User: The target is a thioredoxin-like fold domain-containing protein.

Target sequence: MGKLILLKKHNCTGCELVDLYLTNEGIHYHTYDVEAAPELAAKYGVMSVPVLLKLDDEGEEVDRIVGYAPDAISQMIE

Starting antibody Fv, with VH and VL each numbered sequentially: VH: EVQLVQSGAEVKKPGESLKISCKGSGYDFTLHWIGWVRQMPGKGLEWMGDIFPLTSEIYYSEKFKVQVTISADKSISTAYLQWSSLKASDTAMYYCARYADTDSAYADYWGQGTLVTVSS VL: DIVMTQTPLSLSVTPGQPASISCRSSQSFPENRKYGLPHWYLQKPGQSPQLLIYEISNRFEGVPDRFSGSGSGTDFTLKISRVEAEDVGVYYCMQNYQTPTTFGQGTKVEIK

Here is the predicted structure of the unmutated complex.
Amino acid sequence: MGKLILLKKHNCTGCELVDLYLTNEGIHYHTYDVEAAPELAAKYGVMSVPVLLKLDDEGEEVDRIVGYAPDAISQMIE
Amino acid sequence: EVQLVQSGAEVKKPGESLKISCKGSGYDFTLHWIGWVRQMPGKGLEWMGDIFPLTSEIYYSEKFKVQVTISADKSISTAYLQWSSLKASDTAMYYCARYADTDSAYADYWGQGTLVTVSS
Amino acid sequence: DIVMTQTPLSLSVTPGQPASISCRSSQSFPENRKYGLPHWYLQKPGQSPQLLIYEISNRFEGVPDRFSGSGSGTDFTLKISRVEAEDVGVYYCMQNYQTPTTFGQGTKVEIK
Repeated sequence: MGKLILLKKHNCTGCELVDLYLTNEGIHYHTYDVEAAPELAAKYGVMSVPVLLKLDDEGEEVDRIVGYAPDAISQMIE
Repeated sequence: EVQLVQSGAEVKKPGESLKISCKGSGYDFTLHWIGWVRQMPGKGLEWMGDIFPLTSEIYYSEKFKVQVTISADKSISTAYLQWSSLKASDTAMYYCARYADTDSAYADYWGQGTLVTVSS
Repeated sequence: DIVMTQTPLSLSVTPGQPASISCRSSQSFPENRKYGLPHWYLQKPGQSPQLLIYEISNRFEGVPDRFSGSGSGTDFTLKISRVEAEDVGVYYCMQNYQTPTTFGQGTKVEIK
């Protein structure tokens, strides 16, 4: 099973809503702050926040969701 | 209409405590960051910290982190800025500001300000 | 911390003439990012700050089109094509690309 990674920053309302959605659904995920780790945003070409990345076991991106989109997140998790 | 209404002006002595408020209306208060900004007499704007009321996540400026407490009561759509022991150097205008609900996070609406005067 | 440096700190303008305010950041803001781009605020005498321009160049609703913003990298500019009496006040640039959020020192605009 791949990894879920949320890229977020301070003052980002959509970021807080994605955090809350995933937490309420009991989904395991990792968060990375684009202020603290800008190299991760560069690696995956992330130009906005929030972005939820789905990675395979080798760390390659297989899907992404831009913004707060609970229906899309629900489908990604299934 | 979005409004932020702050509590009234305060005149205090050094060593006293104080809690000032910022009540939001006309929008979903819990879904917007609320920031606090200090303006010392004749000076510019200084960010003190902010809070996301739905989760109570708080960020402080290092300068203010040990001097003030930021909190919110989402049941009454109100954010707070609090001192346990005021100093004369705390004399300033204090603004609250709402952040837009976009990922760009700009402050789009501001309270009217609360003047705090602390005289030694 | 990202330092935002405004010039000039004070500006006296004949009504109807243009004004230009510079804001320089201590770090570059990458052009391909859609978050944390600098903003501009006006504080009129006796009033709270109000948003003018967000994300370098977007006018907030209700802001007259004589206000424009531009810039990239470390250099950002607010222009007023024709200064009117109601434009008097202190202008601040602001960044929230990195915590802590920081403001420029302010540029006081007056009518002479």

All structures and binding outcomes discussed here are computed rather than measured.

What does VH Asp101→Leu / VL Asn96→Lys do?

Model: The predicted effect is negative. In the starting design, VH Asp101 in CDR-H3 rests against target Thr13, and VL Asn96 in CDR-L3 makes a backbone hydrogen bond to target Lys9. The variant has no reliable pose. A lysine so near target Lys9 could be repelled, but either change might be responsible.

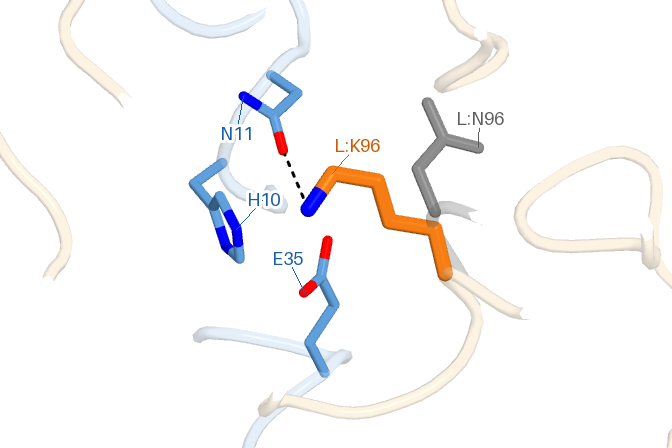
VL Asn96→Lys near target His10, Asn11 and Glu35, with the old side chain gray, the new one orange and target residues blue. The close-ups each come from a single predicted structure, whose polar contacts are dashed; the text goes by what most predictions agree on, which may be fewer bonds.

User: How does VL Tyr97→Arg compare?

Model: It comes out about level with the start. The CDR-L3 tyrosine only grazes target Lys9 and Glu35, whereas arginine forms a salt bridge with Glu35. However, VL Thr99 loses its hydrogen bonds to that same glutamate, so the gain and loss may cancel. The start remains the working design.

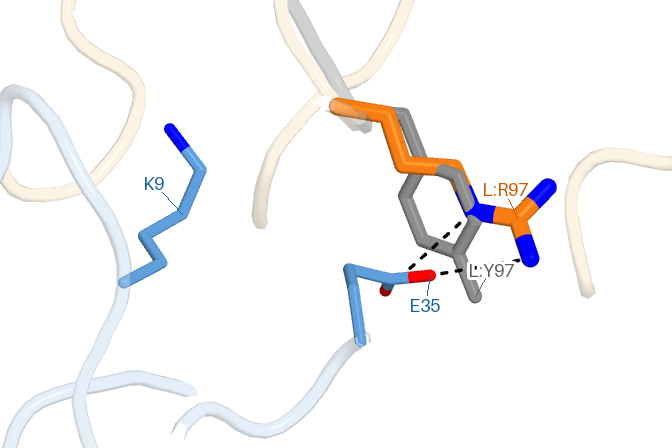
VL Tyr97→Arg beside target Lys9 and Glu35.

User: What about VH Tyr59→Asn?

Model: The predicted effect is roughly neutral. Tyrosine at this CDR-H2 position lies against target His10, while the shorter asparagine hardly reaches target Asn11. His10 swaps partners, losing VH Trp33, Trp47 and Asp50 and gaining VL Asn96, and VH Asp103 adds a backbone hydrogen bond to target Lys9. The change is not kept.

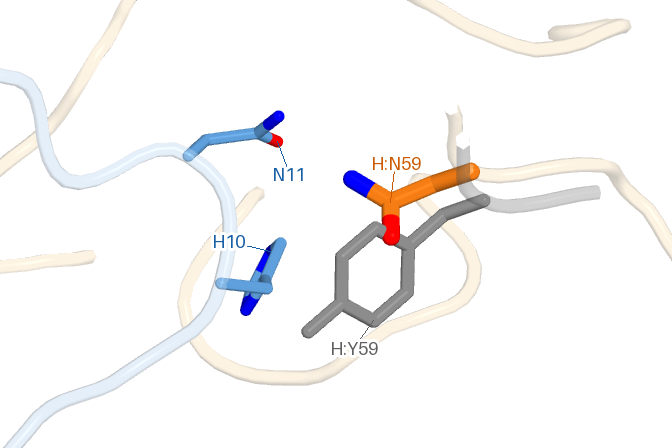
VH Tyr59→Asn with target His10 and Asn11.

User: And VH Tyr99→Thr / VL Tyr35→Val?

Model: This design is computed to be about even with the start and is set aside. VH Tyr99 in CDR-H3 contacts target Asn11, and VL Tyr35 in CDR-L1 spreads across target Lys9, Val34, Met47, Ser48 and Val49. Neither smaller replacement holds a steady contact, and VH Asp50 and VL Lys34 lose hydrogen bonds. VH Thr55 now meets target Glu16, but the contacts do not explain why so much loss is tolerated.

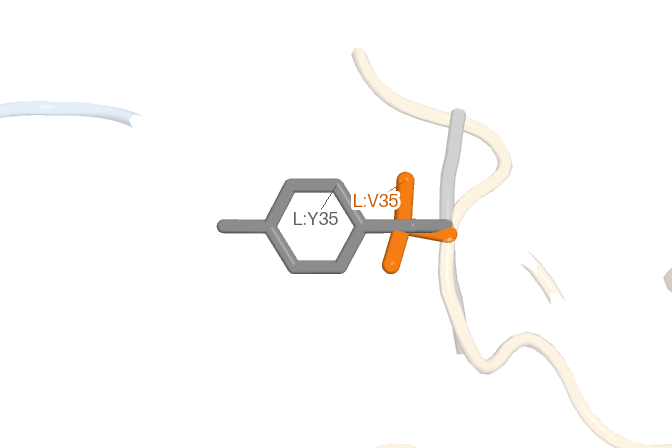
VL Tyr35→Val, with the old binder laid onto the new pose and no target residue near enough to draw.

User: What happens with VH Asp50→Phe / VL Lys34→Ala?

Model: The pair comes out behind in the prediction. VH Asp50 in CDR-H2 originally hydrogen-bonds to target His10 and Asn11, while VL Lys34 in CDR-L1 pairs backbone to backbone with target Met47 and touches Ser48. Phenylalanine cannot supply aspartate's hydrogen bonds and may crowd this polar spot, but the variant's placement is uncertain and neither change is tested alone.

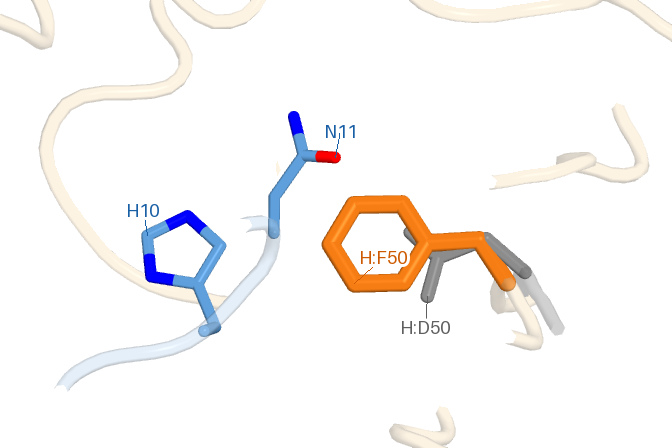
VH Asp50→Phe next to target His10 and Asn11.

User: How does VH Tyr59→His fare?

Model: It comes out far ahead in the prediction and becomes the working design. Unlike tyrosine, histidine only brushes target His10, along with Asn11. His10 loses its contacts with VH Trp33, Trp47 and Asp50. Meanwhile VH Asp103 in CDR-H3 gains a backbone hydrogen bond to target Lys9, contact with Ser48 and a hydrogen bond to the backbone of Val49.

Smaller size alone cannot account for this, since asparagine is neutral here. The Ser48 and Val49 gains do not appear with asparagine, which suggests that histidine helps indirectly by letting CDR-H3 settle against that target loop.

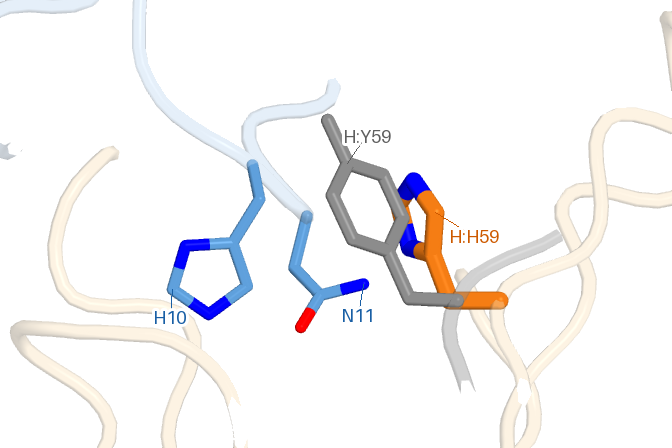
VH Tyr59→His with target His10 and Asn11.

User: What does VH Phe52→Leu / VH Ser104→Trp do?

Model: It is computed to be strongly unfavorable. VH Phe52 in CDR-H2 covers the target's helical Thr13 and Glu16, and VH Ser104 in CDR-H3 scarcely meets target Lys9. No dependable pose emerges afterward. Losing the flat ring or forcing a large one into serine's space could each disturb the fit.

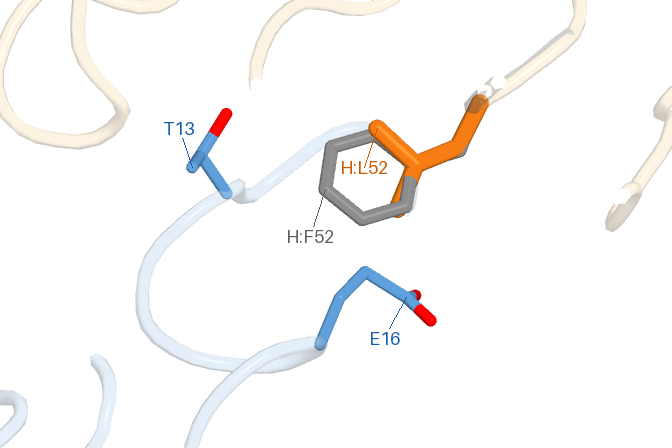
VH Phe52→Leu near target Thr13 and Glu16, with the variant laid onto the earlier design's pose.

User: And VH Asp101→Glu?

Model: The predicted effect is negative, so aspartate stays. Both acids touch target Thr13, but with glutamate, VL Tyr35 loses contact with target Val49. Since the charge is the same, the extra length may be shifting how the antibody sits.

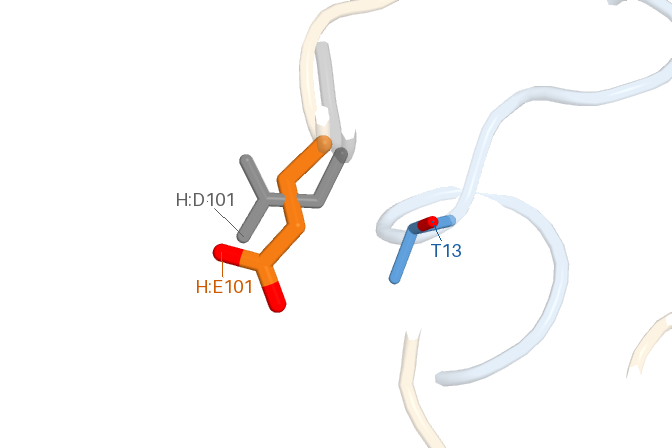
VH Asp101→Glu beside target Thr13.

User: What about VL Arg33→Ile?

Model: This change is computed to be favorable and joins the working design. Both side chains at this CDR-L1 position lie against target Met47, and no contact is gained or lost. A compact hydrophobic residue plausibly suits methionine better than a long, charged one does.

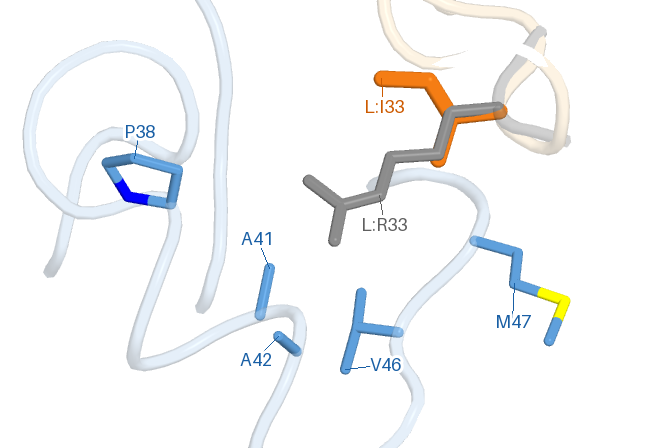
VL Arg33→Ile with target Pro38, Ala41, Ala42, Val46 and Met47.

User: How does VH Glu57→Lys / VL Ile33→Val compare?

Model: The predicted effect is strongly positive, and both changes are carried forward. VH Glu57 in CDR-H2 holds a negative charge close to target Glu16. Lysine instead rests against that helical glutamate and forms a salt bridge, although it also approaches the like charge of target Lys8. VL Val33 keeps isoleucine's contact with target Met47. Relief of the repulsion between acids is the likelier explanation, but the valine's share is not isolated.

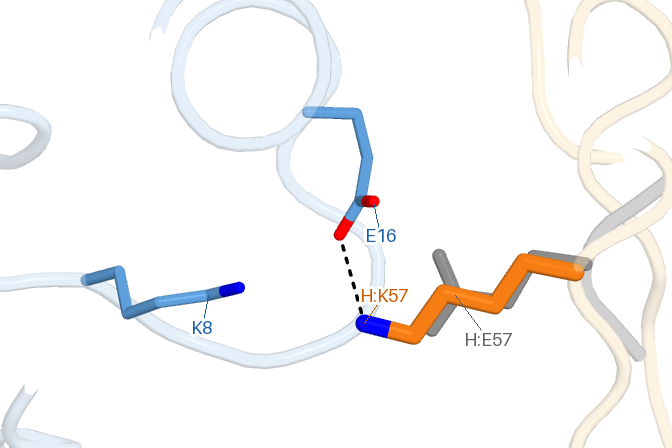
VH Glu57→Lys near target Lys8 and Glu16.

User: What happens with VL Thr101→Arg?

Model: It comes out far behind the working design in the prediction. This CDR-L3 threonine makes only glancing contact with target Asn11, and the arginine variant cannot be placed with confidence. There may be too little room for a long, charged side chain beside the target loop from Lys9 to Asn11.

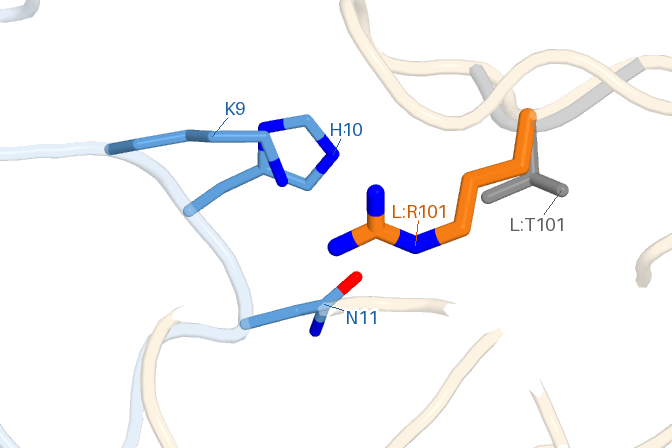
VL Thr101→Arg near target Lys9, His10 and Asn11, with the variant laid onto the earlier design's pose.

User: And VL Thr99→Val?

Model: The prediction is essentially unchanged, and threonine stays. These similarly shaped side chains both meet target His10 from CDR-L3, so the hydroxyl appears dispensable in the working design. VH Trp33 adds a hydrogen bond to the backbone of target Asn11, without evident benefit.

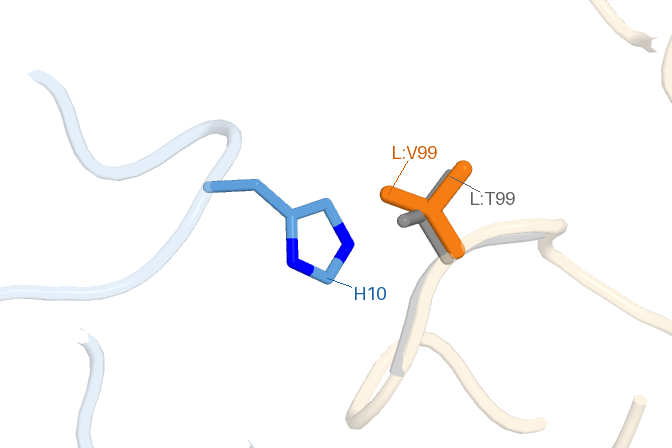
VL Thr99→Val beside target His10.

User: What does VL Tyr35→Arg do?

Model: The predicted effect is strongly negative. In the working design, tyrosine spans target Lys9, Val34, Ser48 and Val49. Arginine retains only Lys9 and Val34, and VL Val33 loses target Met47. Lost packing may not be the whole reason, because valine is tolerated here in an earlier paired design. A positive charge next to target Lys9 and the nonpolar Val34 may carry its own cost.

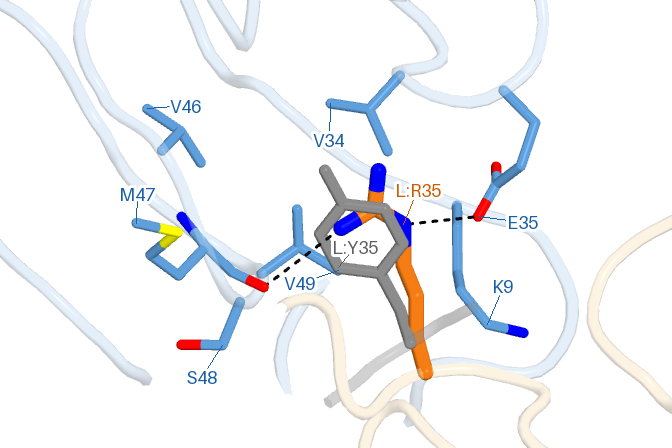
VL Tyr35→Arg among target Lys9, Val34, Glu35 and Val46 through Val49.

User: How does VH Lys57→His fare?

Model: It is computed to be about neutral, so lysine remains. Histidine still lies against target Glu16, trading the salt bridge for a hydrogen bond and avoiding the like-charge pairing with target Lys8. VH Trp33 also gains a hydrogen bond to the backbone of target Asn11. This suggests that Glu16 can be satisfied by a polar partner without a full positive charge.

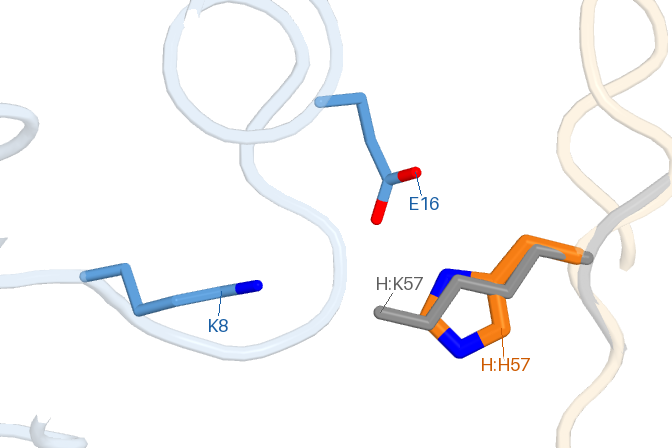
VH Lys57→His near target Lys8 and Glu16.

User: What about VH Trp33→Asn / VL Tyr35→Val?

Model: The pair is computed to be highly unfavorable. VH Trp33 in CDR-H1 sits against target Asn11 and Glu16, while VL Tyr35 covers target Lys9, Val34, Ser48 and Val49. With both rings gone, there is no trustworthy pose. The earlier tolerance of VL Val35 points toward the tryptophan, but that design differs elsewhere, so the cause remains uncertain.

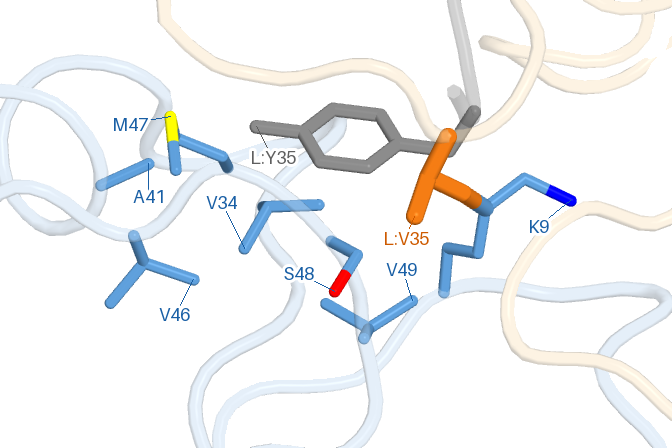
VL Tyr35→Val with target Lys9, Val34, Ala41 and Val46 through Val49.

User: Which design is best overall, and what does this target want from a binder?

Model: The best carries VH Glu57→Lys / VH Tyr59→His / VL Arg33→Val. It comes out far ahead of the start in the prediction, with a confidently modelled interface.

Its sequence: VH: EVQLVQSGAEVKKPGESLKISCKGSGYDFTLHWIGWVRQMPGKGLEWMGDIFPLTSKIHYSEKFKVQVTISADKSISTAYLQWSSLKASDTAMYYCARYADTDSAYADYWGQGTLVTVSS VL: DIVMTQTPLSLSVTPGQPASISCRSSQSFPENVKYGLPHWYLQKPGQSPQLLIYEISNRFEGVPDRFSGSGSGTDFTLKISRVEAEDVGVYYCMQNYQTPTTFGQGTKVEIK

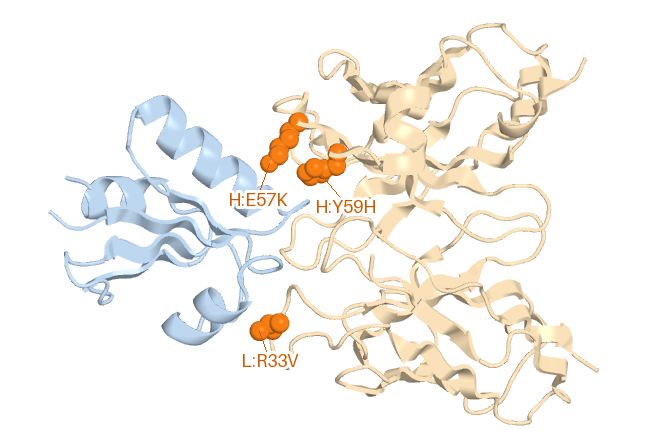
The whole final complex, with the target pale blue, the binder pale orange and side chains that differ from the start as orange spheres.

Along the target helix, the predictions favor lysine or histidine at VH 57 facing Glu16, with the aromatic VH Trp33 and Phe52 retained, though the evidence for those rings comes from paired changes. Beside target Thr13, they prefer aspartate to the longer glutamate at VH 101.

Around target Lys9 to Asn11, they favor histidine at VH 59 over tyrosine or asparagine, while VH Asp50, VH Asp103 and VL Asn96 supply hydrogen bonds. At target Met47 to Val49, the favored arrangement has a branched hydrophobic residue at VL 33, with VL Tyr35 and VH Asp103 lying against the loop.

The predictions argue against arginine at VL 35 or VL 101 and, less directly, against an acid at VH 57, lysine at VL 96, or bulky rings at VH 50 and VH 104.